# Reading a nanobody interface on a DUF2513 protein

The target is a DUF2513 domain-containing protein from Coriobacteriia, possibly just one domain of it. Its site is mostly loop, mixing hydrophobic and charged side chains, with a short helical stretch alongside.

Target sequence: MSDFKTIARILGAIRSCEGRPFDVAAVSPEAMGVSEEQRDVLACKLQRAGKVDGLITTEDIDGAPLRVLWAQSSPEVTLDGLEYMATREPLRSAAREVVGASVLAAVSATAAALGSML

Starting nanobody: QVQLVESGGGLVQAGGSLRLSCAASGFTDRILYMGWYRQAPGKEREFVAAITWFDGRTYYADSVKGRFTISRDNAKNTVYLQMNSLKPEDTAVYYCAVLALARGSRRDTITYWGQGTQVTVSS

Computed backbone of the complex, before any changes:
């Protein structure tokens, strides 16, 4: 459950900042409950899995420490990310706890609306 | 035309100091990150130090922490590496690297490398 709570916090922070400049404080180590290193590892995994887009990272520099350049990024949660958050256990339970039932219900409604347009 | 111009390398005795510079010019892409890497003969290139351009955060390899200091001059698109307490194992070609955001991209990056400058530390 611990990684799933952090994943839920990352997704929630990204979702809450969409449409405006990203607020790096939303992903501070204090807000995430993990180190910057672990936060950035999980964020990169989410982007690799297609749940998040728009993260600028050091992943492609050979030998560099893995970091996300949050202040320069304009990240968003993808449709797959919204569906993942809204439907897949154990993440769904972690997300309800982290972002609250009404935010998760709004995420679920958005995912359903976007999915029906395809 | 993108150019990275390194300078400041040379021969120095152990315990001595050198200051490397890398001036970046001709970039139309947004610079995100500049850093230093090194390669000794017969070894793979390794990370030394880097600085993120927007907020100035610095990163160091454990082997140089406390001895080397990276700094920047944003107005000149130049990064510096102050190398103190040099050891023979610091002998290598030092390369400047720039990570830039590809034009028209939200997240795709391009890495640029300098030609390198030789640092030789004699015992």
């Amino acid at each position: 459950m611990s990684d799933f709570k952090t994943i839920a916090r990352i997704l929630g922070a990204i979702r809450s900042c969409e449409g405006r400049p990203f607020d790096v404080a939303a992903v501070s180590p204090e807000a995430m409950g993990v180190s910057e290193e672990q936060r950035d590892v999980l964020a990169c995994k989410l982007q690799r899995a297609g749940k998040v887009d728009g993260l600028i990272t050091t992943e492609d520099i050979d030998g560099a420490p893995l970091r996300v350049l949050w202040a320069q990024s304009s990240p968003e949660v993808t449709l797959d990310g919204l569906e993942y958050m809204a439907t897949r256990e154990p993440l769904r339970s972690a997300a309800r706890e982290v972002v609250g039932a009404s935010v998760l219900a709004a995420v679920s409604a958005t995912a359903a609306a976007l999915g029906s347009m395809l | 035309q993108v150019q990275l111009v390194e300078s400041g390398g040379g021969l120095v005795q152990a315990g001595g100091s050198l200051r490397l510079s890398c001036a970046a010019s001709g970039f139309t892409d947004r610079i995100l990150y500049m850093g230093w890497y090194r390669q000794a003969p017969g070894k793979e290139r390794e990370f030394v130090a880097a600085i993120t351009w927007f907020d100035g955060r610095t990163y160091y390899a454990d082997s140089v922490k406390g001895r080397f200091t990276i700094s920047r001059d944003n107005a000149k698109n130049t990064v510096y590496l102050q190398m103190n307490s040099l050891k023979p194992e610091d002998t290598a070609v030092y390369y400047c690297a720039v990570l830039a955001l590809a034009r028209g991209s939200r997240r795709d990056t391009i890495t640029y490398w300098g030609q390198g400058t030789q640092v030789t530390v004699s015992s």

Every structure and outcome here is computed, and none is measured. Numbering runs sequentially along each chain, without an antibody scheme.

At the start, the binder's Y33, Y37 and L99 gather around the target's I61, and its L32 and F54 meet the target's Q72. Binder R57 pairs with target E36, while binder R106 and R107 face the acidic target residues D53 and E76. Each variant is made from the current lead, initially this design, and compared with it.

## 1. Positions 32, 33, 107 and 111

Q: Up, down or flat: predicted binding after L to G at position 32, Y to R at 33, R to Q at 107 and T to V at 111?

A: Far down. The model finds no reliable pose. The swaps remove side chains that meet the target's I56, I61 and D53, but their effects cannot be separated.

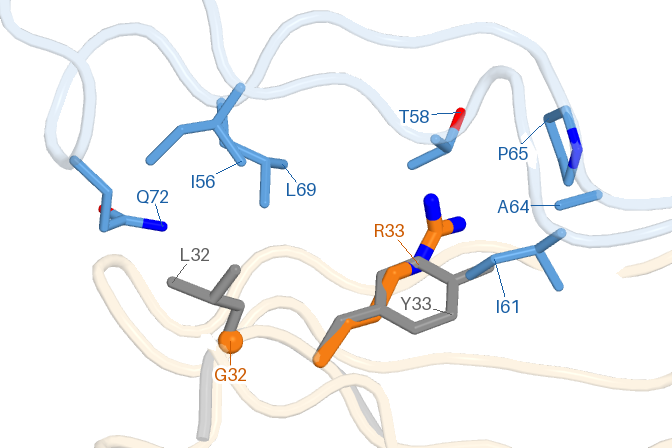
Y to R at 33 and L to G at 32, laid onto the earlier pose near target I56, I61 and Q72, with old side chains gray, new ones orange and target residues blue. Throughout, dashed lines are the polar contacts of just the one model drawn; the text follows the consensus of the predictions, so the two can differ.

## 2. Positions 52 and 107

Q: Do T to V at position 52 and R to Y at 107 tighten or loosen the modelled complex?

A: They loosen it. Binder V52 settles against target L69, but binder Y107 keeps only target G54, giving up the arginine's broad packing and salt bridge to target D53. Binder R106 loses D53 too.

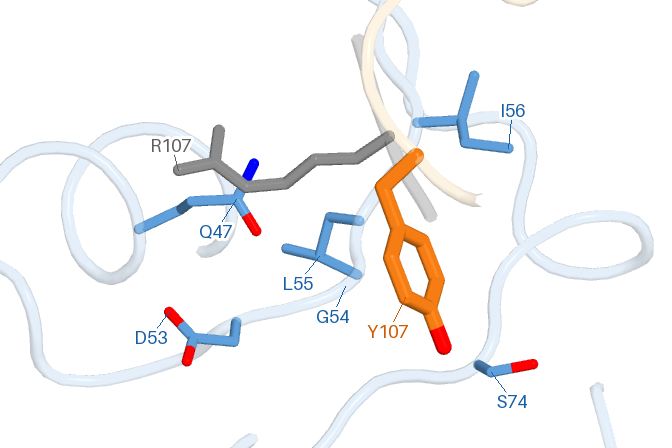
R to Y at 107, with target D53, G54 and I56.

## 3. Positions 33 and 107

Q: Are Y to E at position 33 and R to Y at 107 deleterious to predicted binding?

A: No, they are highly advantageous, and this variant becomes the current lead. Binder E33 trades packing on target T58 and I61 for a salt bridge with target R67. Binder Y107 again rests on target G54. Since that tyrosine also appears in variant 2, the new charge pair is the likelier source of the gain.

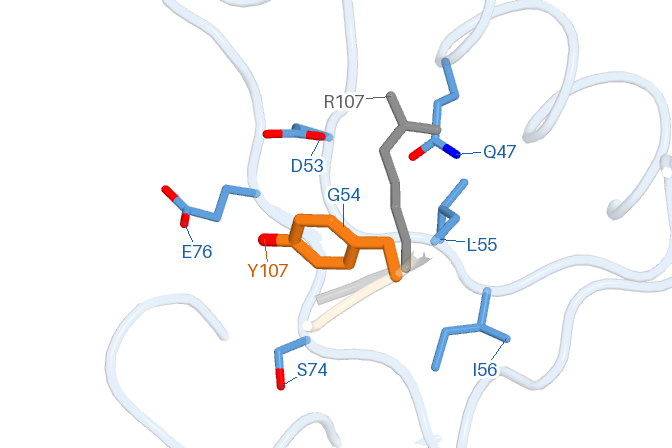
R to Y at 107, with target D53, G54 and E76.

## 4. Positions 99 and 107

Q: With L to F at position 99 and Y to I at 107, is the variant predicted to bind more tightly than the current lead?

A: No, binding is essentially unchanged, and the lead stays. The binder's larger F99 adds target I56 and T58 to I61 and L69, while its I107 still covers target G54. Wider contact brings no net benefit here.

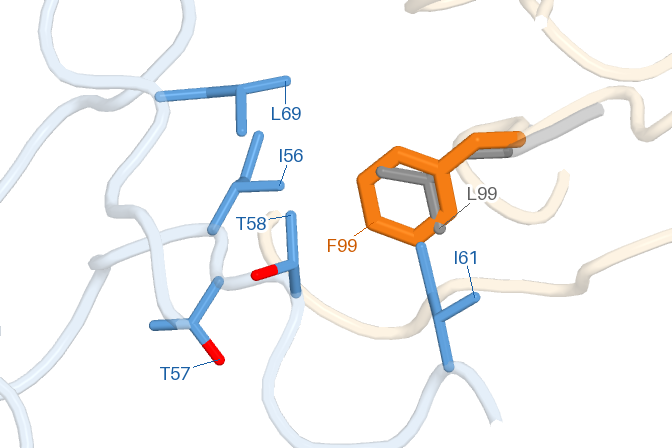
L to F at 99, with target I56, T58, I61 and L69.

## 5. Positions 106 and 111

Q: What consequence do R to Y at position 106 and T to Y at 111 have for predicted binding?

A: It becomes much weaker, with no dependable pose. In the lead, binder R106 hydrogen-bonds to the backbone of target S74, and binder T111 lies against target I61. A bulky ring might disturb either.

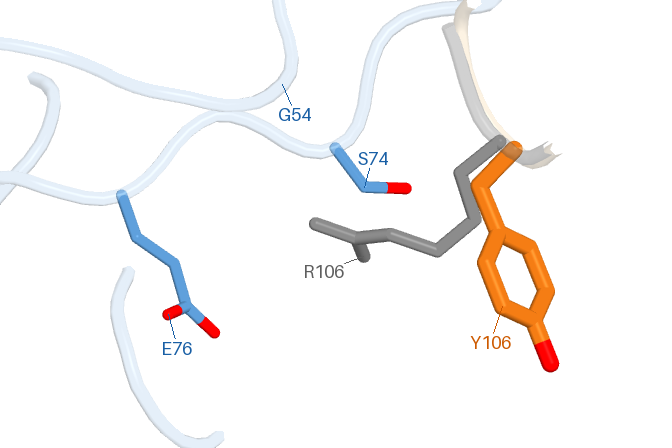
R to Y at 106, with target G54, S74 and E76.

## 6. Positions 30 and 99

Q: Up, down or flat: computed binding after R to S at position 30 and L to Y at 99?

A: Down. Binder Y99 adds packing and a hydrogen bond to the backbone of target T57. Binder position 30 loses its faint touch on target Q72, and binder T111 leaves target I61. These contacts do not clearly explain the decline.

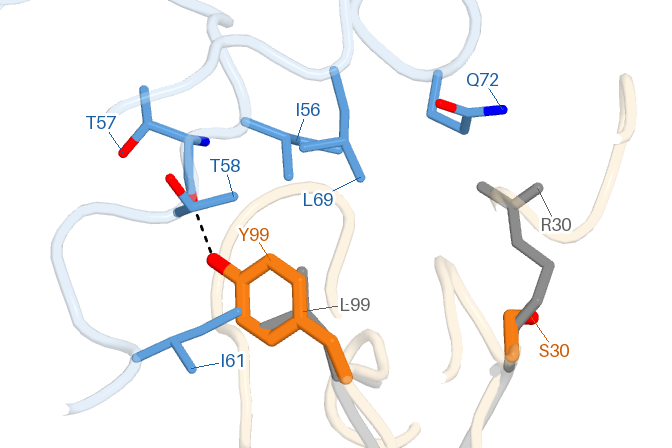
L to Y at 99 and R to S at 30, with target T57, I61 and Q72.

## 7. Positions 54 and 59

Q: Do F to S at position 54 and Y to K at 59 tighten or loosen the computed complex?

A: They loosen it. Binder position 54 only grazes target Q72, before and after. Binder K59 gains a salt bridge to target E37, while binder R57 loses its own to target E36. The lysine also puts a positive charge against target R67, plausibly a poorer match than tyrosine's ring.

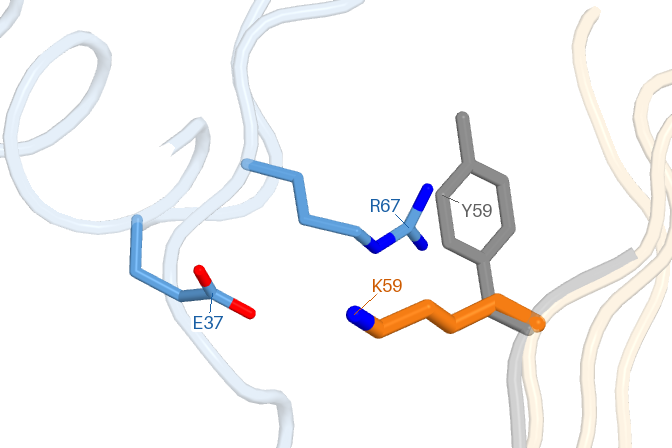
Y to K at 59, with target E37 and R67.

## 8. Positions 33 and 111

Q: Are E to L at position 33 and T to L at 111 deleterious in the model?

A: Yes, severely. Binder L33 cannot form the salt bridge to target R67 and only brushes target T58. Binder L111 keeps target I61, but binder W113 loses it. The missing charge pair is a likely cause, though the second swap may contribute.

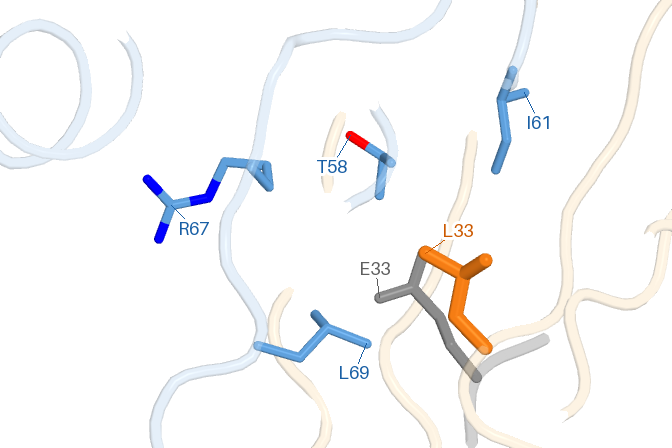
E to L at 33, with target T58, I61 and R67.

## 9. Positions 57 and 111

Q: With R to Y at position 57 and T to M at 111, is binding expected to be tighter than the current lead's?

A: No, it is much weaker. Binder position 57 exchanges its salt bridge to target E36 for a hydrogen bond. Binder M111 still meets target I61, but binder Y37 loses target I61 and G63, hinting that the longer side chain unsettles this loop's fit.

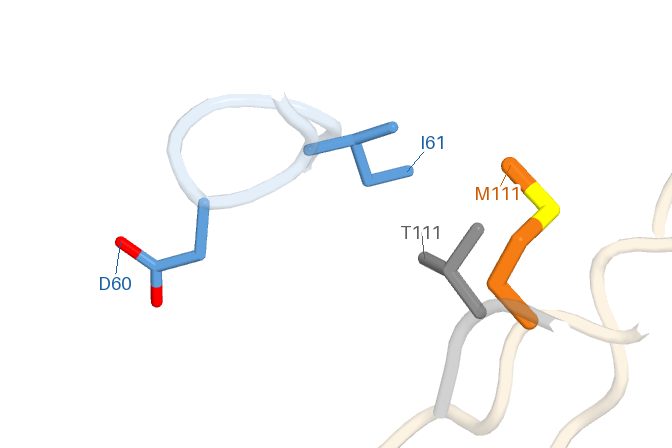
T to M at 111, with target D60 and I61.

## 10. Positions 32, 99, 106 and 107

Q: What happens to predicted binding with L to I at position 32, L to V at 99, R to H at 106 and Y to D at 107?

A: It weakens sharply, and the pose becomes uncertain. Binder R106's bond to target S74 is given up, and binder D107 would bring a negative charge near target D53. Repulsion is plausible, but unproven among four swaps.

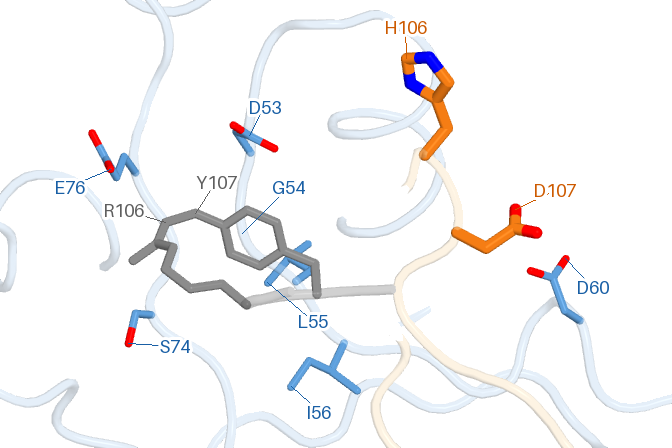
Y to D at 107 and R to H at 106, laid onto the earlier pose near target D53, S74 and E76.

## 11. Positions 55 and 106

Q: Up, down or flat: modelled binding after D to N at position 55 and R to Y at 106?

A: Far down, without a trustworthy pose. Binder D55 has no lasting target contact in the lead, so suspicion falls on losing binder R106, whose long, positive side chain suits the area around target S74 and E76.

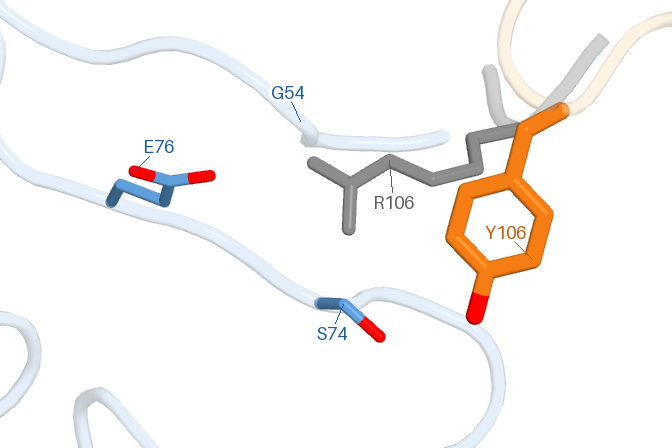
R to Y at 106, laid onto the earlier pose near target S74 and E76.

## 12. Positions 57, 99, 106 and 111

Q: Do R to K at position 57, L to F at 99, R to K at 106 and T to W at 111 tighten or loosen the predicted complex?

A: They loosen it greatly, leaving no convincing pose. Both lysines preserve charge, and binder F99 is tolerated in variant 4. Tryptophan may crowd target I61, or lysine may lack arginine's hydrogen-bonding geometry.

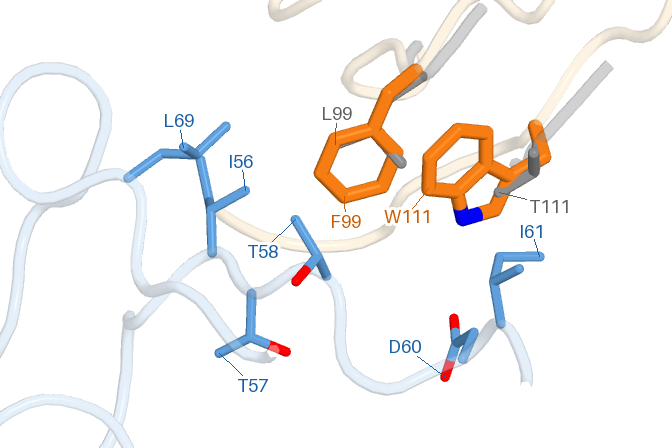
L to F at 99 and T to W at 111, with target D60, I61 and L69.

## 13. Positions 57 and 59

Q: Are R to N at position 57 and Y to W at 59 deleterious to computed binding?

A: No, they are about neutral, and the lead stays. Binder W59 lies against target R67 as the tyrosine does. Binder N57 gives up the salt bridge to target E36, which therefore seems dispensable.

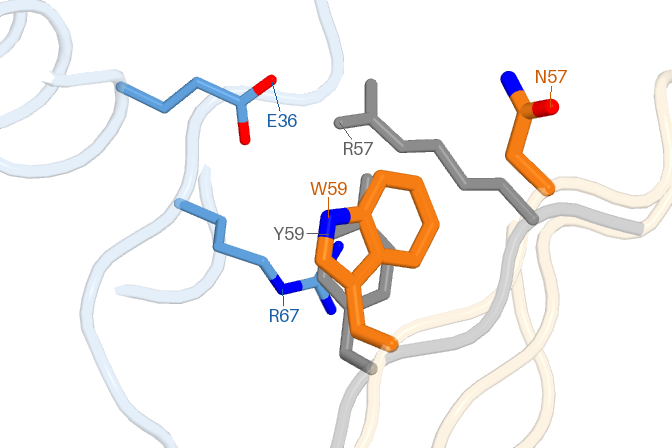
Y to W at 59 and R to N at 57, with target E36 and R67.

## 14. Positions 33 and 107

Q: With E to W at position 33 and Y to K at 107, is the variant predicted to bind more tightly than the current lead?

A: No, far more weakly. Binder K107 gains a salt bridge with target D53, but binder W33 abandons target R67 for I61, which binder T111 and W113 no longer touch. As in variant 8, a large drop accompanies the loss of glutamate.

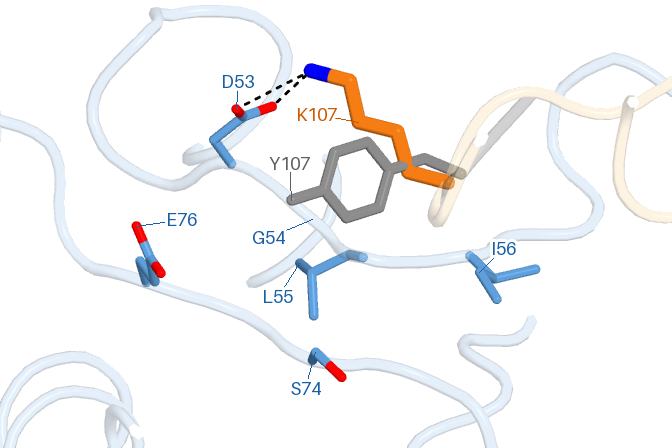
Y to K at 107, with target D53, G54 and E76.

## 15. Positions 29, 32, 54 and 57

Q: What consequence do D to S at position 29, L to F at 32, F to S at 54 and R to N at 57 have for modelled binding?

A: It becomes stronger, and all four swaps pass into the new lead. Binder F32 adds packing on target I56 and a hydrogen bond from its backbone to target Q72. Binder S54 sits closer against Q72, while binder S29 and N57 make no lasting contact. A better fit around Q72 may explain the gain, though no swap is isolated.

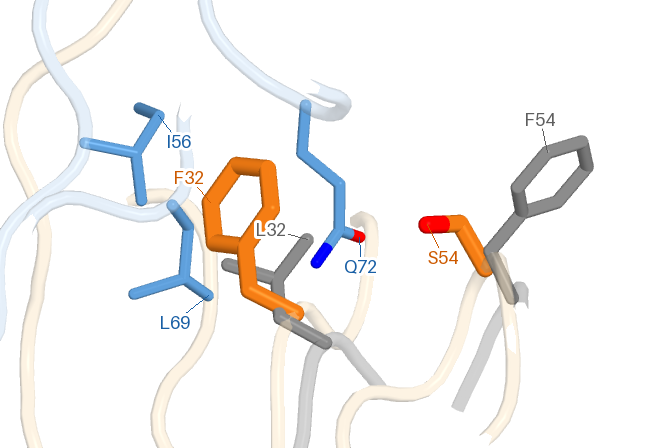
L to F at 32 and F to S at 54, with target I56, L69 and Q72.

## 16. Positions 99 and 111

Q: Up, down or flat: predicted binding after L to E at position 99 and T to L at 111?

A: Far down, and no pose is reliable. Both original side chains touch target I61. Glutamate would put a charge against that hydrophobic residue, near the target's acidic D60 and D62, while leucine adds bulk.

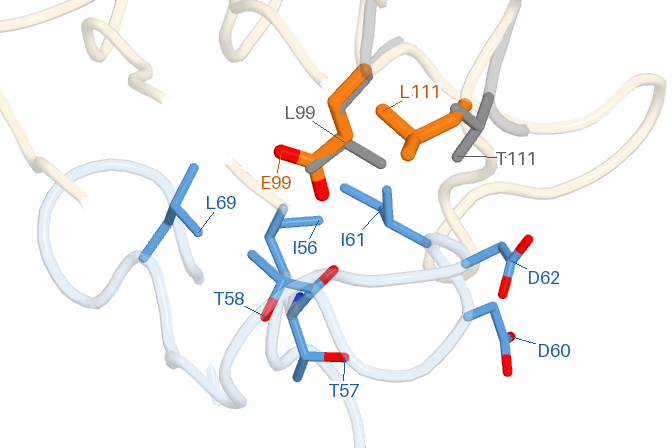
L to E at 99 and T to L at 111, laid onto the earlier pose near target D60, I61 and D62.

## 17. Positions 32 and 107

Q: Do F to L at position 32 and Y to R at 107 tighten or loosen the modelled complex?

A: Neither, and the lead stays. Binder L32 keeps the phenylalanine's contacts, including the backbone hydrogen bond, so the ring seems optional. At binder position 107, a salt bridge to target D53 replaces the hydrogen bond that tyrosine makes in this lead.

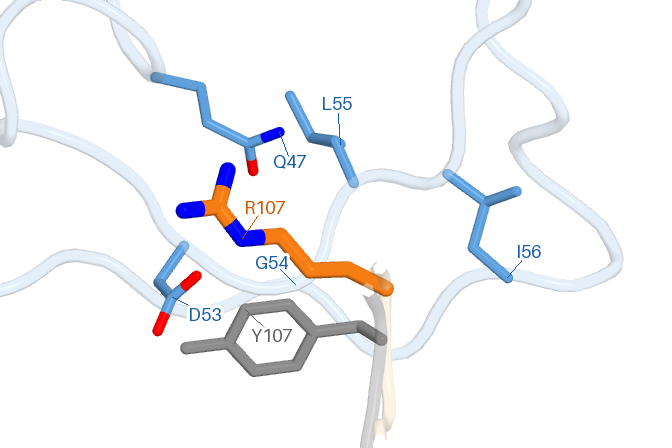
Y to R at 107, with target Q47, D53 and G54.

## 18. Positions 50, 59, 106 and 107

Q: Are A to S at position 50, Y to Q at 59, R to P at 106 and Y to R at 107 deleterious to predicted binding?

A: Yes. Binder position 50 still only skims target R67, which binder Q59 hydrogen-bonds without offering a ring. Binder P106 drops the lead's salt bridge to target E76, and binder R107 takes it over, perhaps limiting the damage.

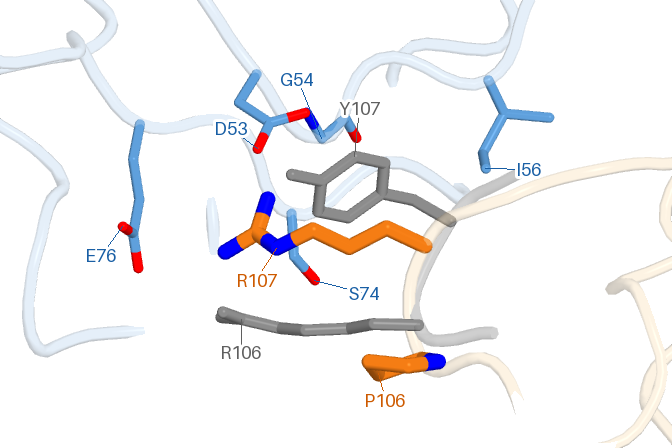
Y to R at 107 and R to P at 106, with target D53, S74 and E76.

## What this target wants

The best design is variant 15, which also carries both swaps from variant 3. It is predicted to bind far better than the start, with a confidently modelled interface.

Final sequence: QVQLVESGGGLVQAGGSLRLSCAASGFTSRIFEMGWYRQAPGKEREFVAAITWSDGNTYYADSVKGRFTISRDNAKNTVYLQMNSLKPEDTAVYYCAVLALARGSRYDTITYWGQGTQVTVSS

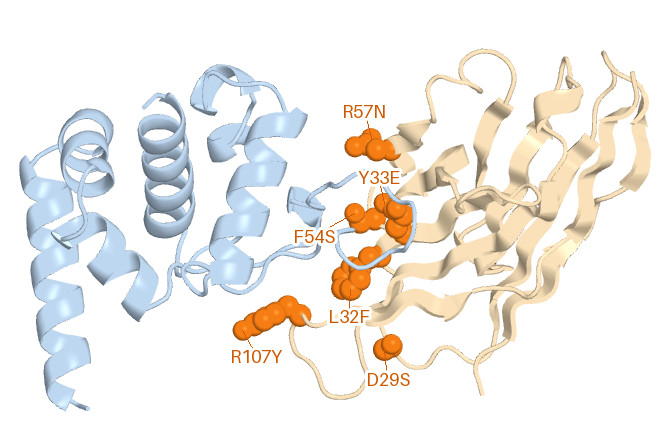
The whole final complex, with the target pale blue, the binder pale orange and side chains that differ from the start as orange spheres.

Most swaps come in groups, so these preferences are inferences. The predictions favor glutamate at binder position 33 and an aromatic ring at 59, both meeting target R67. Around target I61 and its loop, they favor keeping the binder's Y37, F47 and W113, with leucine or phenylalanine at 99 and the small threonine at 111.

For target I56 and Q72, they favor leucine or phenylalanine at binder position 32, and serine suffices at 54. Near target D53 and E76, they favor arginine at binder position 106, with tyrosine, arginine or isoleucine workable at 107.

Avoid replacing binder E33, R106 or T111, since every variant that does so is predicted to bind more weakly. Acids at binder positions 99 and 107 and lysine at 59 also look unfavorable, and added contacts alone do not ensure better predicted binding.